# Mutating a minibinder against DBL-1

The target was the protein DBL-1 from *Caenorhabditis elegans*.

Target sequence: RKNRKKGRKHHNTEAESNLCRRTDFYVDFDDLNWQDWIMAPKGYDAYQCQGSCPNPMPAQLNATNHAIIQSLLHSLRPDEVPPPCCVPTETSPLSILYMDVDKVIVIREYADMRVESCGCR

Starting binder sequence: MEFRTSKADFVVMLSTYVEVVKMGLGEDAGRRRYVDLAEENLRRRGVVVSRDDLRHVFNAFYAVFGTDLERLEAFEREREARLRRMEAEERRAQ

Folding the sequences together gives this model.
């Protein structure tokens, strides 16, 4: 009778893994066929946002008031109003070393390359 | 931010970074030492690069490689192989 507490631990937070969250996403530049121009890095942890923005909106999703209202309206009229989207809310840059067509080596910081946090918007 | 440089100057900047990493100074002290040493090494070649640019170069190397000497050595081997291939292609194209 008590196995519901033994199944995993003592909380159901893990069972909510479908909520909007940051998940692992590694970009290998070879997969994009960019390895010929990018000298370094060979790849990087870009991360991604996955999961749902449900109604009622959990507080940990740090949703905007707009998203909260949209989520409520979606629950009432699902064919007319889509749910909010799980999207990046903070990003950070990545430095890339590459060689251009003139054999010049370029060191450049590209903005918004890595997801730091996700939210419902 | 963007910094552009020749292959020859890049080799000096990278080898200087490797030397500073070997000193084991930590990020802040390493950055200061790098700027001084890279400026001097480039000046010996008749090349002037601003100290702000050298700080940006250090920051980029640190973000990409950290203090991982094996990764830096692997990068240098790949860079040399890539440059040899490009030089061979240039000769064929001429």
């Amino acid at each position: 009778r008590k196995n519901r507490k033994k199944g995993r631990k003592h909380h159901n937070t893990e069972a909510e893994s479908n909520l909007c969250r940051r998940t692992d996403f590694y970009v290998d530049f070879d997969d994009l066929n960019w390895q010929d121009w990018i000298m370094a890095p060979k790849g990087y942890d870009a991360y991604q946002c996955q999961g749902s923005c449900p109604n009622p909106m959990p507080a940990q999703l740090n949703a905007t008031n707009h998203a909260i209202i949209q989520s409520l309206l979606h629950s009432l009229r699902p064919d007319e109003v889509p749910p909010p989207c799980c999207v990046p809310t903070e990003t950070s840059p990545l430095s890339i070393l590459y060689m251009d067509v003139d054999k010049v080596i370029v060191i450049r910081e590209y903005a918004d390359m890595r997801v730091e946090s996700c939210g419902c918007r | 931010m963007e910094f552009r440089t020749s292959k020859a100057d890049f080799v000096v900047m990278l080898s200087t970074y490797v030397e500073v990493v070997k000193m084991g100074l930590g990020e802040d002290a390493g950055r200061r030492r790098y700027v001084d040493l890279a400026e001097e090494n480039l000046r010996r070649r008749g090349v002037v690069v601003s100290r702000d640019d050298l700080r940006h170069v250090f920051n980029a190397f640190y973000a990409v490689f950290g203090t991982d000497l094996e990764r830096l050595e692997a990068f240098e081997r790949e860079r040399e192989a890539r440059l040899r291939r490009m030089e061979a292609e240039e000769r064929r194209a001429q």

All structures and binding effects here were predicted by computation and would need testing at the bench.

## 1. M1A, E2S, R4L and F65I

Together, the binder mutations M1A, E2S, R4L and F65I were predicted to impair binding severely relative to the starting design, which remained the template. Originally, binder E2 and R4 formed salt bridges with target R108 and D100, respectively, and binder F65 rested against target A40. The variant could not be placed reliably on the target, so lost charge pairing was only one possible cause.

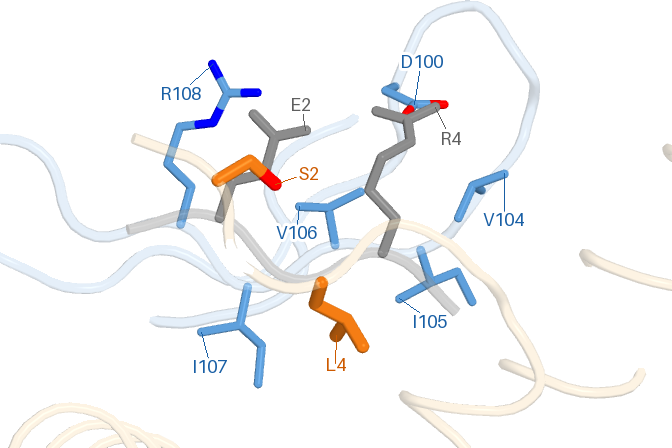
R4L and E2S near target D100, V106 and R108, with old side chains in gray, new ones in orange and target residues in blue. Here and below, any dashes link polar atoms that lie close in one sampled model; the text follows the consensus of the predictions, so the two can differ.

## 2. A60L

A60L greatly underperformed the template in silico and was dropped. The alanine, in the binder's third helix, had only grazed target S95 and I107. No dependable binding arrangement emerged with leucine, suggesting that there was too little room for it.

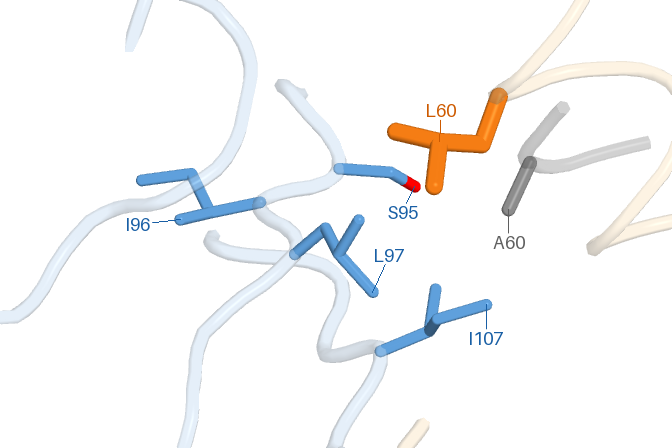
A60L beside target S95, L97 and I107.

## 3. H56F

H56F was predicted to improve binding and entered the template. Histidine at this third-helix position had no consistent target contact, whereas phenylalanine lay against target I107 and E109. Its nonpolar ring probably helped bury the isoleucine, outweighing a lost contact between binder M86 and target K103.

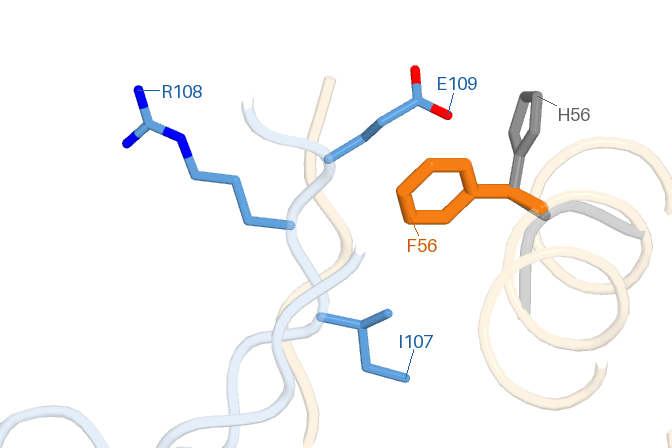
H56F with target I107, R108 and E109.

## 4. R79Q

R79Q slightly outperformed the template in silico and was carried forward. In the fourth helix, arginine and glutamine alike only brushed target M39, so local contacts did not explain the gain. Elsewhere, binder F75 gained contact with target L97 while binder F65 lost it, among other shifts.

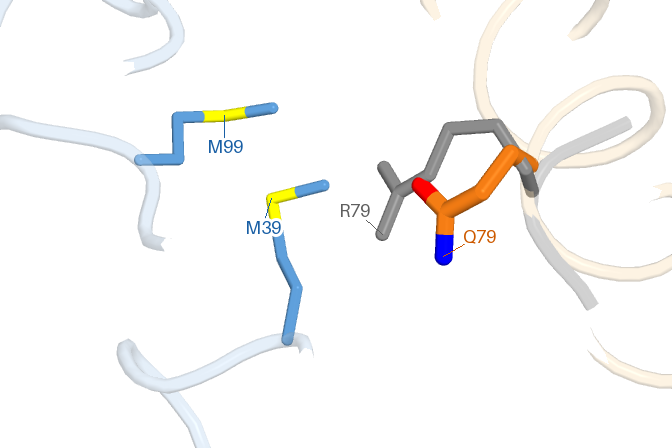
R79Q near target M39 and M99.

## 5. A63Q

A63Q left predicted binding essentially unchanged and was not kept. Where alanine had scarcely reached target S95 from the third helix, glutamine hydrogen-bonded to that serine and to the backbone of target P93 and S95, and touched L94. However, the salt bridge from binder E2 to target R108 disappeared. That loss, or the cost of stripping water from polar groups, may have offset the new bonds.

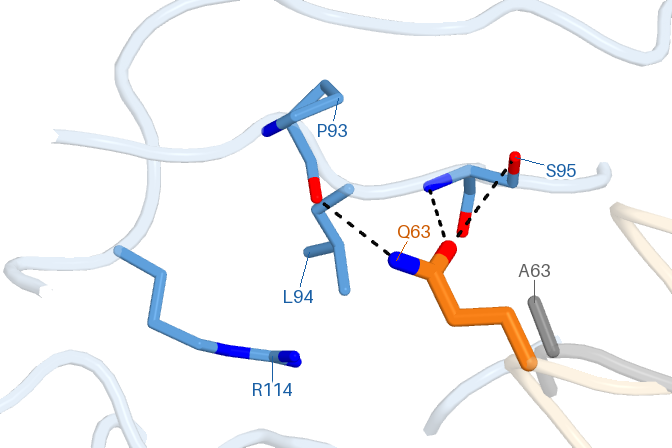
A63Q alongside target P93, L94 and S95.

## 6. M1N, R4V, S6W and M86E

The combination of M1N, R4V, S6W and M86E was predicted to destabilize the complex, so the template stayed. On the binder's strand, V4 retained arginine's contact with target V106 but lost V104 and the salt bridge to D100. Binder W6 picked up target V104, while binder N1 and E86 kept their predecessors' contacts. The missing salt bridge was a plausible cause, though it was not tested alone.

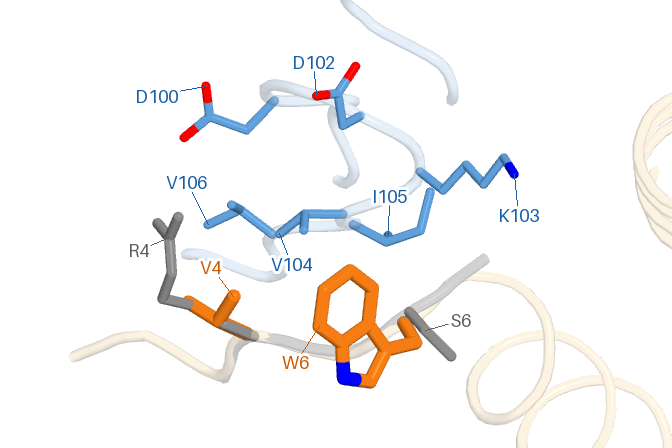
R4V and S6W near target D100, V104 and V106.

## 7. R82F

With R82F, the variant performed about as well as the template in silico and was set aside. This fourth-helix position exchanged glancing contacts with target D36 and M39 for packing against target M99. An aromatic ring suits methionine chemically, but the pairing brought no evident benefit.

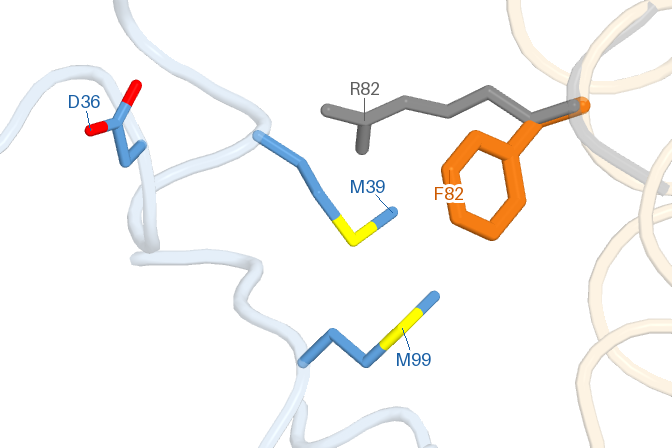
R82F among target D36, M39 and M99.

## 8. Y34H

Y34H made no appreciable difference to predicted binding and was not adopted. Neither side chain engaged the target consistently from the second helix, which probably explained the indifference.

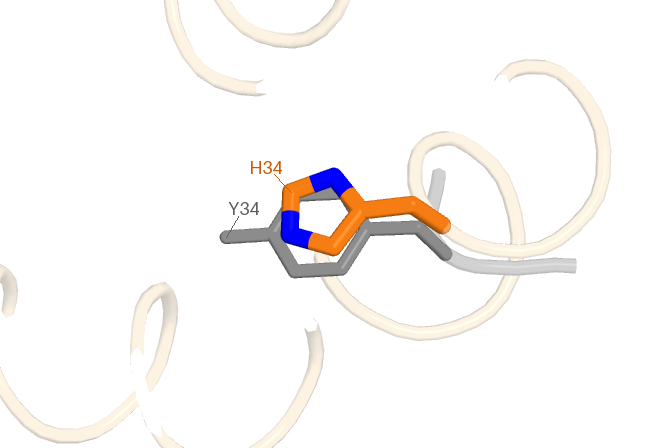
Y34H, with no target residue near enough to be drawn.

## 9. F75M

F75M was predicted to impair binding, and phenylalanine stayed. From the fourth helix, its ring had spanned target M39, A40 and L97, of which methionine reached only M39. Binder T5 and K7 also lost packing against target I105. A broad, rigid ring apparently covered this hydrophobic patch better than a flexible chain.

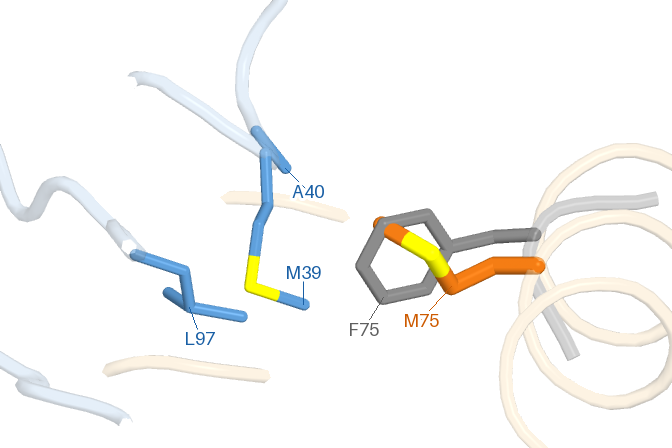
F75M beside target M39, A40 and L97.

## 10. M1R, K7L, A63Q and R71V

The variant carrying M1R, K7L, A63Q and R71V outperformed the template in silico and replaced it. Binder R1 preserved the backbone hydrogen bond to target E109. In the first helix, L7 kept lysine's contact with target I105 but not M99. Binder Q63 again bonded to target P93 and S95, this time with the binder's E2 salt bridge intact, while position 71 still had no steady partner.

Because A63Q alone had been neutral, the gain probably involved the other mutations or their combination, and none could be credited individually.

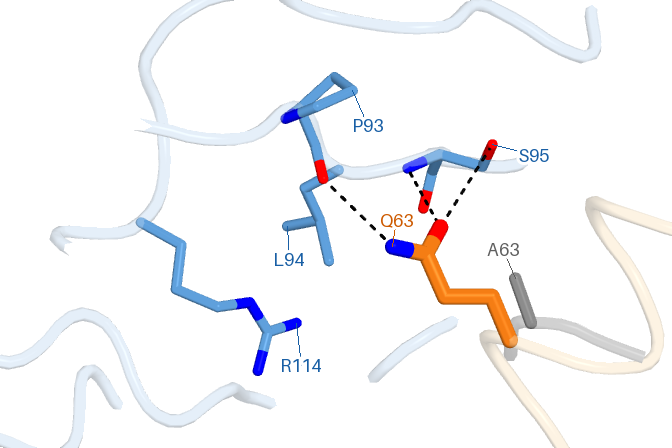
A63Q with target P93, L94, S95 and R114.

## 11. V18I, G30A, Q63S and R82L

Combining V18I, G30A, Q63S and R82L left the predicted stability of the complex about level, and the template stood. The shorter S63 lost glutamine's hydrogen bonds, while binder L82 settled against target M99. Binder positions 18 and 30 had no lasting target contact before or after. Either the hydrogen bonds were worth little, as variant 5 suggested, or the other mutations compensated.

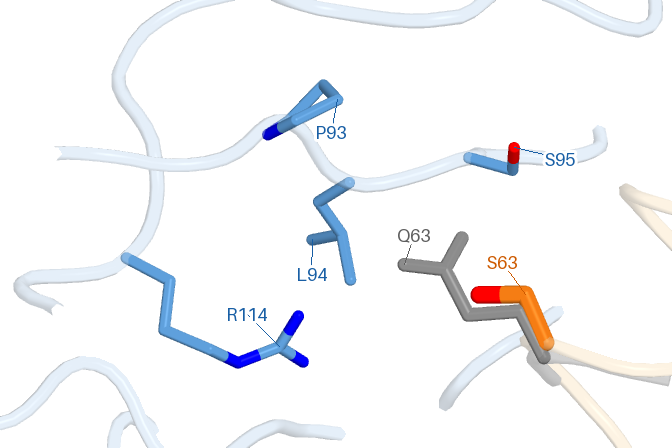
Q63S near target P93, L94 and S95.

## 12. R1Q, Q63K, R82L and M86F

R1Q, Q63K, R82L and M86F jointly underperformed in silico and were discarded. Binder K63 traded the hydrogen bonds at target P93 and S95 for a salt bridge with E109. Binder Q1 kept its backbone bond, L82 only skimmed target M99, and binder F86 added contact with that methionine. Meanwhile, binder T5 lost its packing against target I105. The new interactions apparently did not repay the losses, although the responsible mutation was unclear.

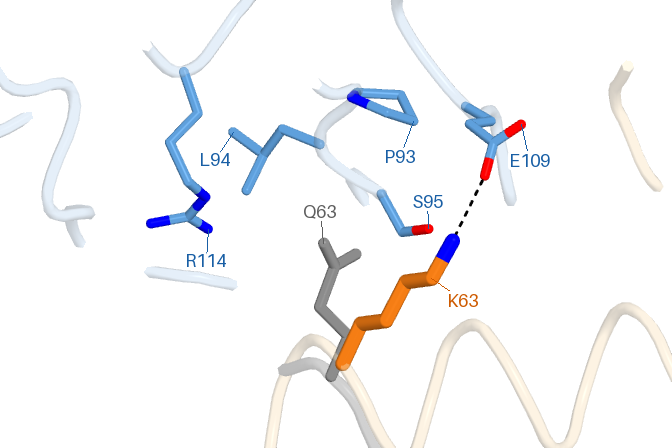
Q63K with target P93, S95 and E109.

## 13. L7F

L7F was predicted to destabilize the complex slightly, so leucine remained. Phenylalanine kept target I105 and added M99, but binder F10 lost target I107 while gaining M39, and binder F75 lost target M39 and A40. The larger ring may have disturbed the packing of other aromatic residues.

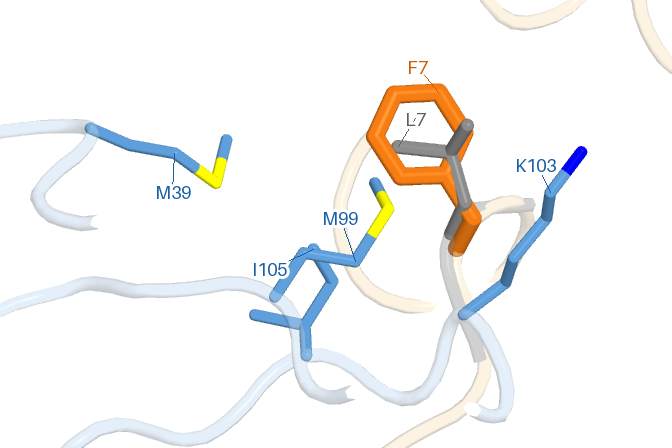
L7F beside target M99 and I105.

## 14. F3L, T5W, F56D and V64Q

The set F3L, T5W, F56D and V64Q was predicted to impair binding greatly and was rejected. Binder L3 and W5 maintained their backbone bonds, but binder R1 lost its bond to target E109. Binder D56 gave up the ring's contacts with target I107 and E109, and Q64 replaced valine's packing against target S95 with a hydrogen bond to its backbone. Given variant 3, losing F56 probably contributed, perhaps compounded by repulsion between aspartate and target E109, but the effects could not be separated.

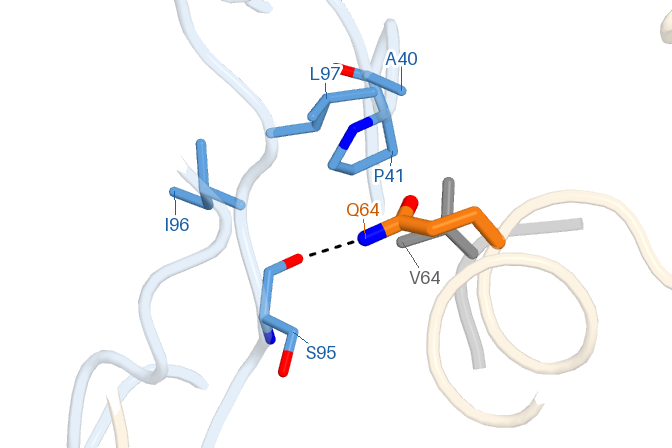
V64Q near target A40, P41 and S95.

## What the predictions favored

The best design was variant 10, which far outperformed the start in silico and carried M1R, K7L, H56F, A63Q, R71V and R79Q.

Final binder sequence: REFRTSLADFVVMLSTYVEVVKMGLGEDAGRRRYVDLAEENLRRRGVVVSRDDLRFVFNAFYQVFGTDLEVLEAFEREQEARLRRMEAEERRAQ

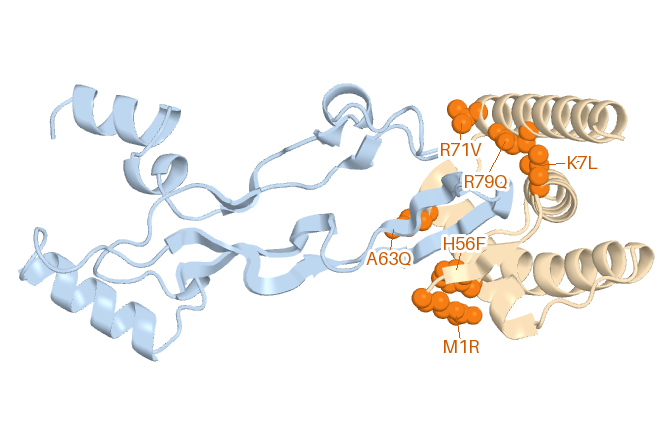
The whole final complex, with the target in pale blue, the binder in pale orange and side chains that differ from the start as orange spheres.

The predictions favored a binder whose backbone at positions 1, 3 and 5 paired with target E109, I107 and I105. Alongside that pairing, an acidic side chain at binder position 2 and a basic one at 4 complemented target R108 and D100.

They also favored hydrophobic cover for target M39, A40, L97, I105 and I107. The clearest evidence supported phenylalanine at binder positions 56 and 75, within a surface that included F10, V57, F61, V64 and F65. Size mattered too: alanine was strongly preferred to leucine at binder position 60, and leucine narrowly to phenylalanine at 7. Glutamine had a slight edge over arginine at 79, while its hydrogen bonds at 63 offered no clear gain alone.

The computed results argued against adding bulk at binder position 60, removing the rings at 56 or 75 and, less certainly, giving up the strand's salt bridges. An added contact was not enough to improve predicted binding, particularly when established contacts were lost elsewhere.